Side-chain replacements in an antibody Fv modeled against a YcgL domain

The target was a YcgL domain-containing protein from Gammaproteobacteria. The site lay mainly across its strands and extended onto helical and loop residues, presenting both charged and hydrophobic side chains.

The target sequence was: MYIFSVTAKTRHDIEGFSKGQEVPFIVYINFKDLYGAEKLCQIFVIKEGFYDVVIEKRKLITEKSLQDQSLVEKDKALQEALKTGYTIQLFSRH

The starting Fv was: VH: QVQLVQSGAEVKKPGASVKVSCKASGYTFTDADIHWVRQAPGQGLEWMGYITPSTGRTKYNEKFKGKATMTSDTSASTAYMELSSLRSDDTAVYYCARSVYTQFYLMHYWGQGTTVTVSS VL: DIVMTQSPSTLSASVGDRVTITCKASQSILFFLAWYQQKPGKAPKLLISDASILQSGVPSRFSGSGSGTEFTLTISSLQPDDFATYFCQQAYILVPTFGQGTKLEIK

Structure prediction before any mutation:
């Protein structure tokens, strides 16, 4: 699974951000190939109503780390990504 | 072995500018980001921004937009930070630090720091 | 921005003591938490990445734990070289932020 730190501009006003404003968020992609995971990340972020997508950082979560039940039990975004294949976690500037 | 070596201490008057350098060695300069972190006397650490040398792309802490300008020279393996319109509250130690894309914003290696003193 | 709050701000301890420093994040940062040591006049030194991963060359008396919003740094038996200021940092999202620091002083 890959975790991406992403910035993108919102097409619409959303909580804490005006149209055209840059928004930071985290994207979880349950996919082992980096190139494929980056493509999926861009596709899902665009589908959520953003543009000018920049993948700032990326980190592989290894299968060994995913077997750590204490980590998985404490993070709903990680649980959702394991179940559905991805999670987009939006952060309010507020 | 990764090293970041910064330029020497600077004493400036208000209204001047200063350009701090950070020379990298021991790795491929374009494989990692260079961050700038400030520490005012007796204070904590404050992130100012980073530059991605492979593209020249920068990210700034909004607090330092218009104050700081970050650049790099890939042929010299050197990052620079210029502070403009200096004021006395710009007196601080300025660190460069390296992160790699696979570790998000973890700063593994730090320069020795550059003391900038702004006095009237 | 994610606010990182350390406690205590100052800690007095003796050589051989077990000490614990805590760091709280205002939002979940998963395990993306770093600990740095800083001695006077010196740059910060990375001790621990990803909440619990000890960096090469760091003594095994240092350990880190936690996830989500609460994290701890523990020194199991304090040595003279350990008197310094300690900072946590969230390495998760822009803007990267540091705790205010914990000064560990000799008692």
């Amino acid at each position: 699974m890959y975790i991406f730190s992403v910035t993108a501009k919102t097409r619409h006003d959303i909580e804490g951000f005006s149209k055209g404003q840059e928004v930071p968020f985290i994207v979880y992609i349950n996919f082992k190939d980096l190139y494929g995971a980056e493509k999926l990340c861009q596709i899902f972020v665009i589908k959520e109503g953003f543009y000018d997508v920049v993948i700032e950082k990326r980190k592989l979560i290894t299968e060994k780390s995913l077997q750590d039940q204490s980590l998985v039990e404490k993070d709903k975004a990680l649980q959702e990504a394991l179940k559905t294949g991805y999670t987009i976690q939006l952060f309010s500037r507020h | 072995q990764v090293q970041l070596v910064q330029s020497g201490a600077e004493v400036k008057k208000p209204g001047a500018s200063v350009k701090v350098s950070c020379k990298a060695s021991g790795y491929t300069f374009t494989d990692a980001d260079i961050h700038w972190v400030r520490q005012a006397p007796g204070q904590g650490l404050e992130w100012m921004g980073y530059i991605t040398p492979s593209t020249g792309r920068t990210k700034y802490n909004e607090k330092f937009k218009g104050k700081a300008t970050m650049t790099s020279d890939t042929s010299a393996s050197t990052a620079y930070m210029e502070l403009s319109s200096l004021r006395s509250d710009d007196t601080a130690v300025y660190y460069c630090a390296r992160s790699v894309y696979t570790q998000f914003y973890l700063m593994h290696y730090w320069g020795q720091g550059t003391t900038v003193t702004v006095s009237s | 921005d994610i606010v990182m709050t350390q406690s205590p701000s100052t800690l007095s301890a003796s050589v051989g003591d077990r000490v614990t420093i805590t760091c709280k994040a205002s939002q979940s940062i998963l395990f993306f938490l770093a600990w740095y040591q800083q001695k006077p006049g010196k740059a910060p030194k990375l001790l621990i990445s990803d909440a619990s991963i000890l960096q090469s060359g760091v003594p095994s008396r240092f350990s880190g734990s936690g996830s989500g919003t609460e994290f701890t740094l523990t020194i199991s038996s304090l040595q003279p070289d350990d008197f310094a200021t300690y900072f946590c940092q969230q390495a998760y999202i822009l803007v990267p932020t540091f705790g205010q620091g914990t000064k560990l002083e000799i008692k």

All structures and effects described here came from computation and not from experiment. Numbering is sequential along each chain; H: and L: mark the binder's heavy and light chains, and target residues carry no prefix. Each design was compared with the working design, the best obtained so far, which was initially the starting Fv and changed only when a variant surpassed it.

Modeling suggested that, upon H:Lys59Arg + H:Phe104Trp, the binder lost much of its affinity. H:Lys59 in CDR-H2 had formed salt bridges with Glu22 and Glu56, while H:Phe104 in CDR-H3 had rested against Ile3, Phe4, Ser5, Lys57, Arg58 and Lys59. The larger indole may have crowded these strands, but the complex could not be modeled reliably, nor the two effects separated.

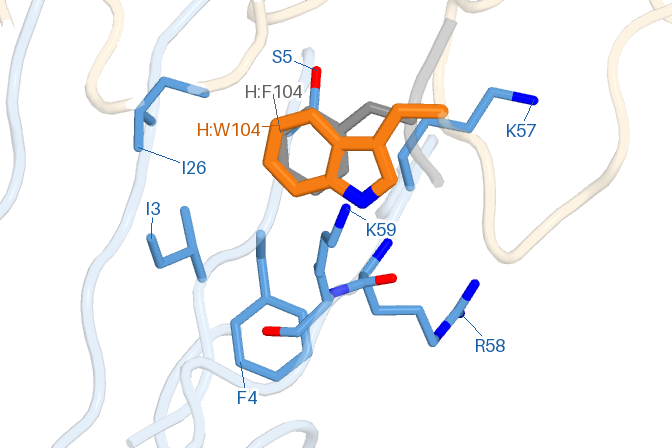
H:Phe104Trp is shown with the old side chain in gray, the new in orange, and target residues, including Ile3, Ser5 and Lys57, in blue. Each close-up shows one of several predicted models, with close polar atoms joined by dashes; the text goes by what most predictions agree on, which may be fewer bonds.

The binder was altered by H:Arg57Tyr + L:Phe32Trp, and its predicted grip was greatly loosened. H:Arg57 in CDR-H2 had touched Val54 and paired with Glu56; L:Phe32 in CDR-L1 had lain against Ile3 and Lys59. The replacements removed a charge and added bulk, and no dependable binding mode was found.

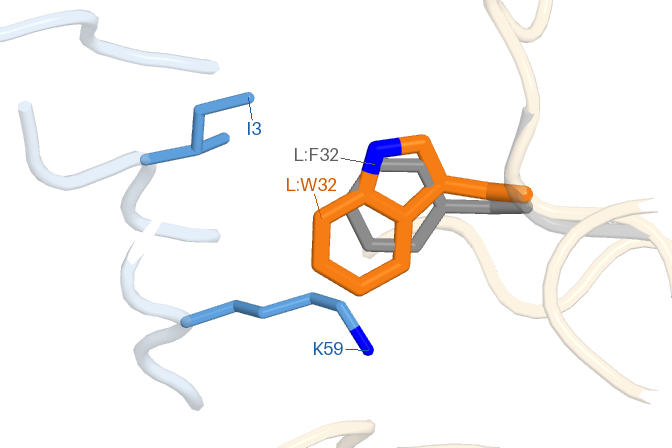
L:Phe32Trp is overlaid on the working design's pose, beside Ile3 and Lys59.

When L:Asp50Asn + L:Leu94Phe was introduced, computed binding declined steeply. L:Asp50 in CDR-L2 had made a salt bridge with Lys59, whereas L:Leu94 in CDR-L3 had only grazed Thr7, Pro24 and Glu56. The new geometry was uncertain, and either the neutral amide or the larger ring could have been responsible.

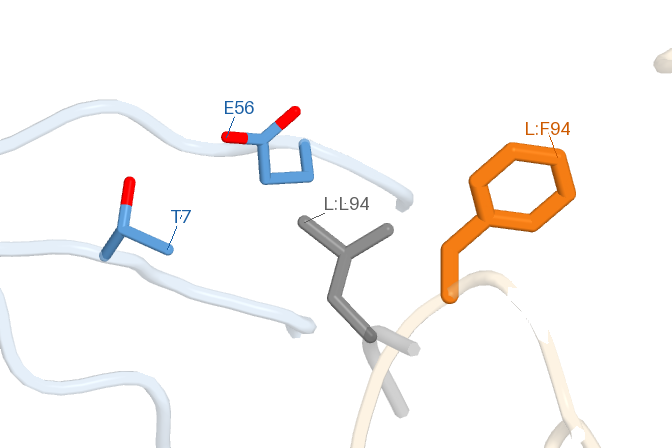
L:Leu94Phe is shown with Thr7 and Glu56.

Upon H:Lys59Asn + H:Phe104Tyr, the binder was predicted to lose considerable affinity. The lysine that had paired with Glu22 and Glu56 gave way to a neutral amide, and the ring lying on the strands acquired a hydroxyl. Burying that hydroxyl may have been costly, although no trustworthy structure was available to show it.

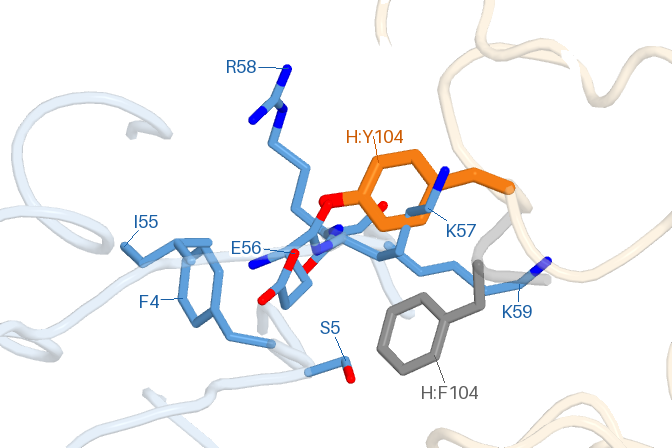
H:Phe104Tyr is overlaid on the working design's pose, near Phe4, Ser5 and Ile55 to Lys59.

The single replacement L:Leu30Lys greatly loosened the modeled grip. This CDR-L1 leucine had contacted Leu71 and Asp75. Lysine might in principle have paired with the aspartate, but the binder could no longer be placed with confidence, suggesting that nonpolar packing mattered more here.

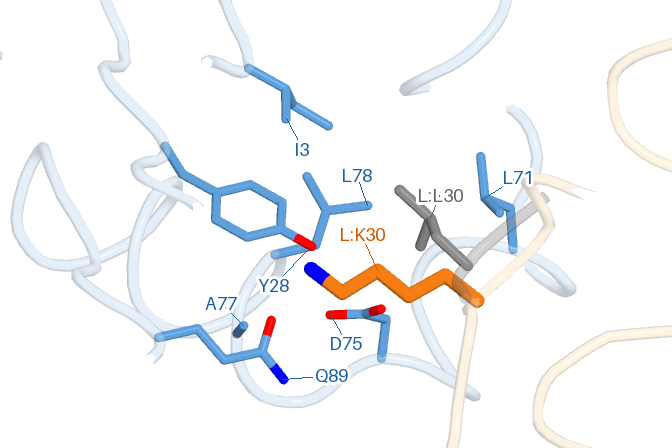
L:Leu30Lys is overlaid on the working design's pose, among Tyr28, Leu71, Asp75 and Leu78.

With H:Ser99Lys + L:Leu30Ile, predicted binding fell sharply. H:Ser99 in CDR-H3 had just reached Lys57, so a lysine there risked repulsion, while isoleucine changed the shape offered to Leu71 and Asp75. Without a settled structure, neither explanation could be preferred.

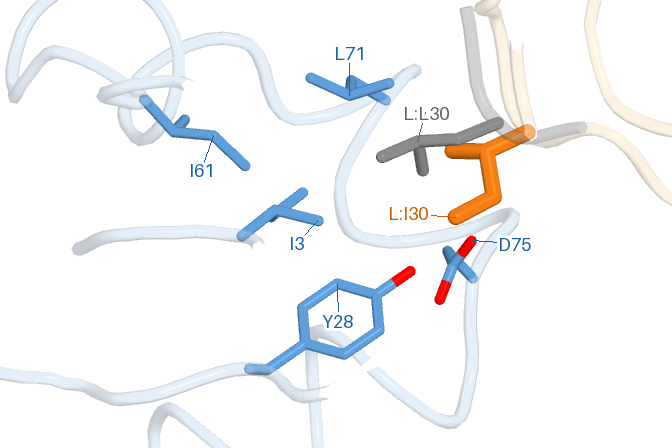
L:Leu30Ile is overlaid on the working design's pose, near Ile61, Leu71 and Asp75.

Modeling indicated that L:Tyr92Asp cost the binder much of its affinity. This CDR-L3 tyrosine had packed against Ile26 and Phe91 and hydrogen-bonded to Tyr28 and Gln89. No reliable complex emerged, probably because a short carboxylate could neither cover that hydrophobic surface nor reach the same polar partners.

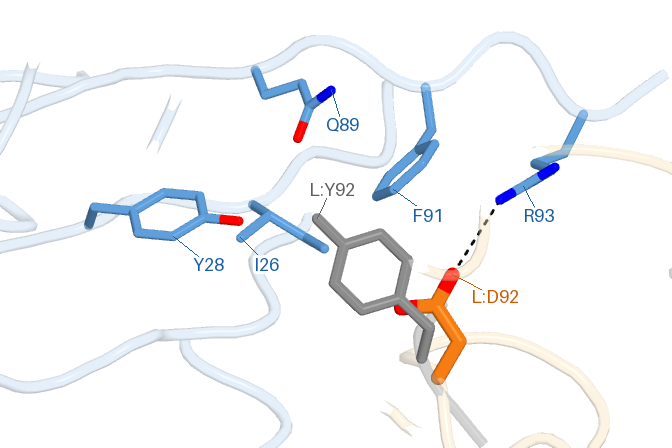
L:Tyr92Asp is shown with Ile26, Tyr28, Gln89 and Phe91.

The working design was altered by H:Asp33Ser + H:Phe104Gly, and its computed hold became far weaker. The replacements removed the CDR-H1 charge that had paired with Lys57 and the entire side chain lying across the strands. Either loss might explain why the binder's position became ill-defined.

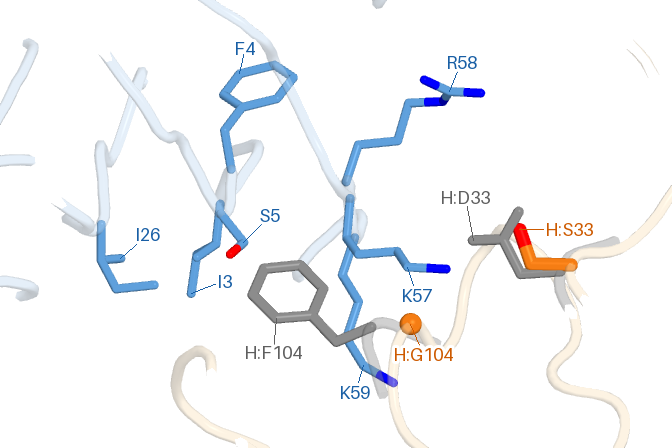
H:Asp33Ser + H:Phe104Gly is overlaid on the working design's pose, near Ile3, Ser5 and Lys57 to Lys59.

When H:Tyr105Asp was introduced, modeled binding declined severely. The CDR-H3 tyrosine had hydrogen-bonded to Ser5 and leaned on both Ser5 and Lys57. The new contacts could not be established, but a negative charge near Lys57 apparently did not compensate for the ring.

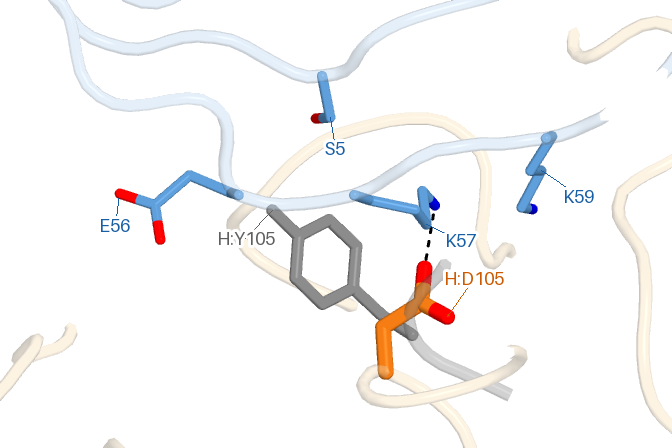
H:Tyr105Asp is shown with Ser5, Glu56, Lys57 and Lys59.

Upon H:Phe104Gly + L:Ile93Ser, the binder suffered a large predicted loss of affinity. L:Ile93 in CDR-L3 had covered Pro24, Phe25, Ile26 and Phe91. Both chains thus gave up a hydrophobic side chain, which plausibly explained the absence of a convincing complex.

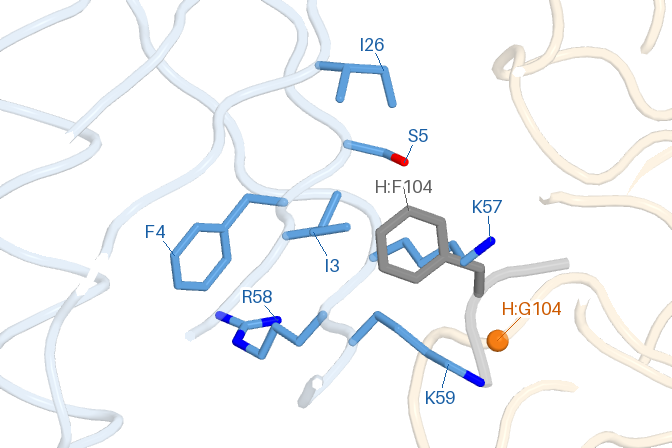
H:Phe104Gly is shown with Ile3 to Ser5 and Lys57 to Lys59.

The binder was next altered by H:Arg57Tyr alone, and its predicted grip was again much loosened. Its placement was uncertain even without an accompanying replacement. The likely cause was that neutral tyrosine could not reproduce the salt bridge to Glu56, though its rigid ring may also have fitted poorly beside Val54.

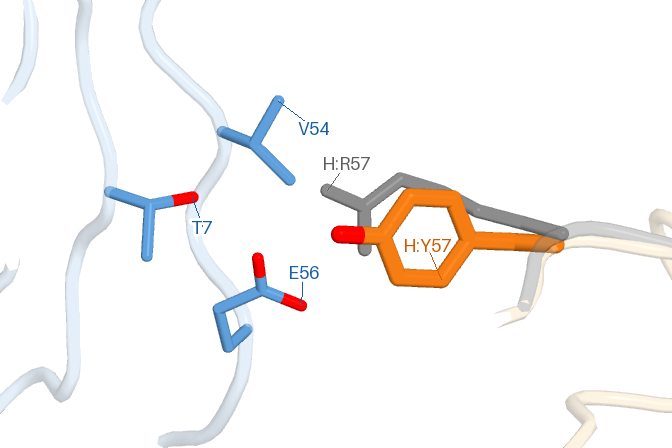
H:Arg57Tyr is overlaid on the working design's pose, beside Thr7, Val54 and Glu56.

When H:Phe104Ile was introduced, computed binding dropped steeply. Isoleucine kept the position nonpolar, so hydrophobicity alone appeared insufficient. Its branch next to the backbone may have fitted poorly where the ring had lain across the strands, but the model was too uncertain to confirm this.

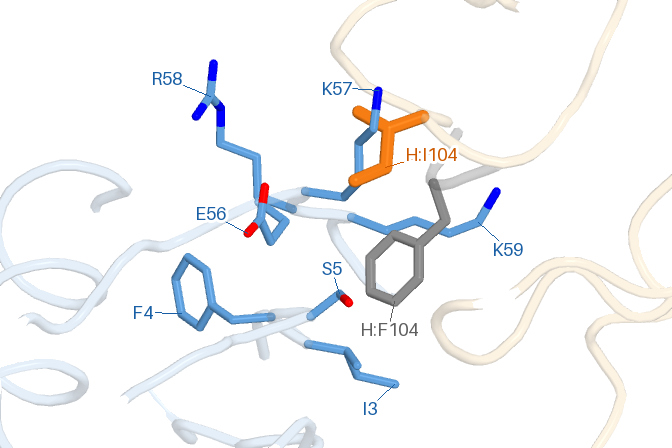
H:Phe104Ile is overlaid on the working design's pose, near Ile3 to Ser5 and Glu56 to Lys59.

Modeling suggested that, upon H:Arg57Tyr + L:Asp50Glu, the binder lost much of its affinity, and no clear arrangement was found. Glutamate preserved the charge that had faced Lys59 while lengthening the side chain. Since the tyrosine was damaging by itself, little could be concluded about the glutamate.

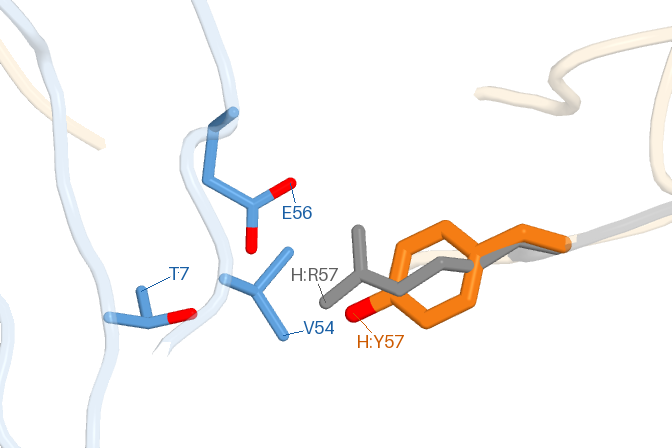
H:Arg57Tyr is laid onto the working design's pose, with Thr7, Val54 and Glu56.

The binder was altered by L:Phe32Leu, and its predicted grip was thereby tightened. Leucine kept the ring's contacts with Ile3 and Lys59, and elsewhere H:Arg57 gained a hydrogen bond to Thr7. The smaller side chain may have let the Fv settle more closely, although the unchanged local contacts did not explain the gain. This variant became the working design.

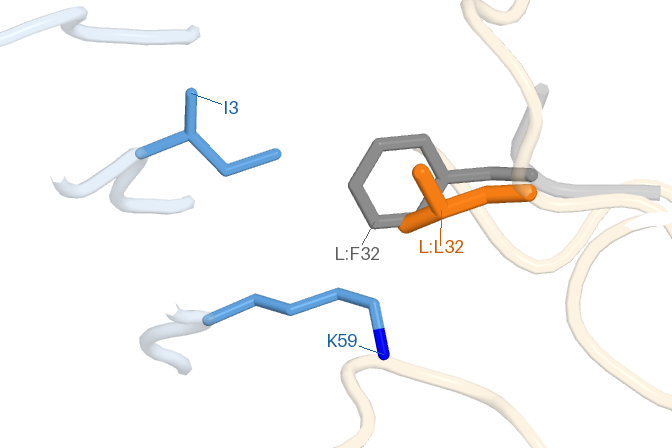
L:Phe32Leu is shown with Ile3 and Lys59.

When H:Lys59Asn + H:His108Asp was introduced, computed binding improved. H:Lys59, which by then paired with Glu22 and rested against Glu56, gave way to an asparagine that hydrogen-bonded to Glu56. H:Phe104 gained a backbone hydrogen bond to Lys57, while H:Arg57 lost its bond to Thr7. Neither H:His108 nor H:Asp108 in CDR-H3 touched the target consistently, but an indirect contribution could not be excluded, and both replacements were carried forward. The earlier failure of H:Lys59Asn + H:Phe104Tyr now seemed more likely due to the tyrosine, although the backgrounds differed.

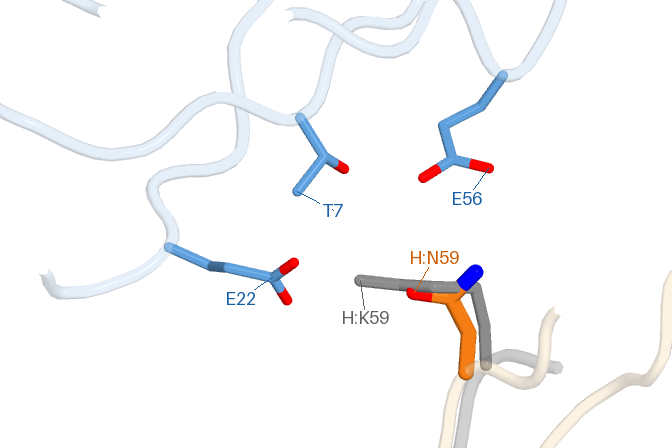
H:Lys59Asn is shown with Thr7, Glu22 and Glu56.

Upon H:Gln103Gly + L:Leu30Val, the binder was predicted to lose a great deal of affinity. Glycine gave up the CDR-H3 glutamine's hydrogen bond to Lys59, and the shorter valine reached Leu71 but no longer Asp75. Also lost were the contact of L:Leu32 with Ile3 and the hydrogen bonds from L:Ser67 to Lys74 and from L:Tyr92 to Gln89. A new backbone hydrogen bond between H:Thr102 and Lys59 apparently did not compensate, and the pair was not kept.

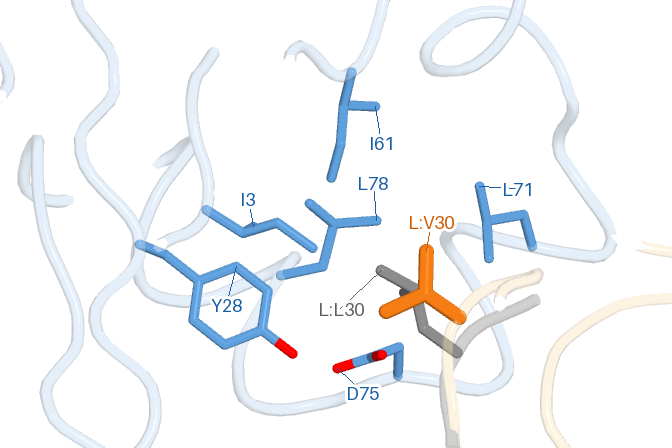
L:Leu30Val is shown with Tyr28, Leu71, Asp75 and Leu78.

The working design was altered by H:Phe104Leu + L:Leu94Ile, and its modeled grip was tightened. H:Leu104 gave up the ring's contacts with Ile3, Phe4 and Ser5 but stayed against Lys57, Arg58 and Lys59, exchanging the backbone hydrogen bond to Lys57 for one with the backbone of Arg58. L:Ile94 grazed only Pro24, where the leucine had also brushed Thr7. Elsewhere H:Tyr50 came to rest on Lys57 and H:Arg57 on Glu56, although L:Leu32 left Ile3 and H:Lys65 approached the like-charged Arg93. Leucine, branching farther from the backbone than isoleucine, may have suited CDR-H3 better, but neither replacement was tested alone. Both were retained.

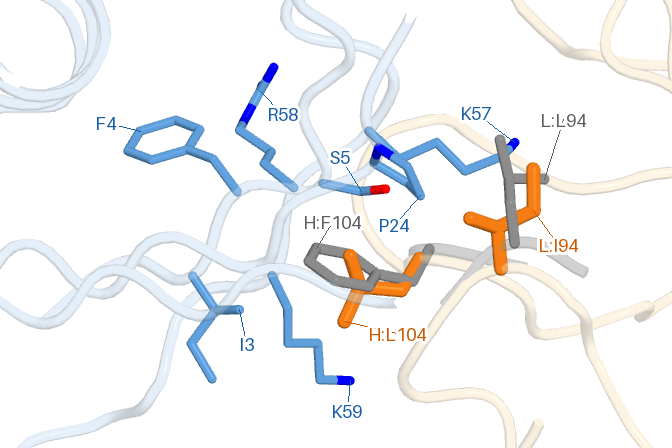
H:Phe104Leu + L:Leu94Ile is shown with Ile3 to Ser5, Pro24 and Lys57 to Lys59.

The best design overall thus carried H:Lys59Asn + H:Phe104Leu + H:His108Asp + L:Phe32Leu + L:Leu94Ile. It was predicted to bind far better than the starting Fv, and its interface was modeled with confidence.

Its sequence was: VH: QVQLVQSGAEVKKPGASVKVSCKASGYTFTDADIHWVRQAPGQGLEWMGYITPSTGRTNYNEKFKGKATMTSDTSASTAYMELSSLRSDDTAVYYCARSVYTQLYLMDYWGQGTTVTVSS VL: DIVMTQSPSTLSASVGDRVTITCKASQSILFLLAWYQQKPGKAPKLLISDASILQSGVPSRFSGSGSGTEFTLTISSLQPDDFATYFCQQAYIIVPTFGQGTKLEIK

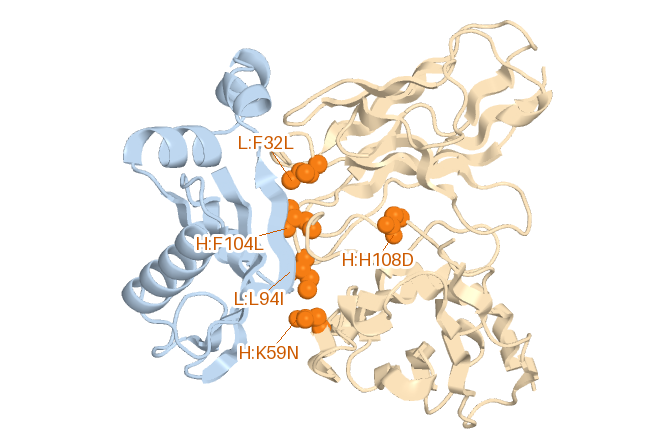
The whole final complex is shown with the target in pale blue, the binder in pale orange, and the side chains that differ from the start as orange spheres.

Taken together, the predictions favored a binder that matched the charges along Glu56 to Lys59, with H:Arg57 facing Glu56 and Glu22, H:Asp33 facing Lys57, and L:Asp50 facing Lys59, while the CDR-H3 backbone paired with Arg58 and H:Gln103 hydrogen-bonded to Lys59. They favored tyrosines that both packed and hydrogen-bonded at H:105 and L:92, leucine at L:30 against Leu71 and Leu78, and isoleucine at L:93 over Ile26 and Phe91. Leucine was preferred to phenylalanine at L:32, whereas leucine at H:104 and asparagine at H:59 were supported only within pairs. Single replacements argued against a charge at L:30, L:92 or H:105, against tyrosine at H:57, and against isoleucine at H:104. Less conclusively, paired replacements argued against glycine at H:103 or H:104, valine or isoleucine at L:30, and added aromatic bulk at H:104, L:32 or L:94.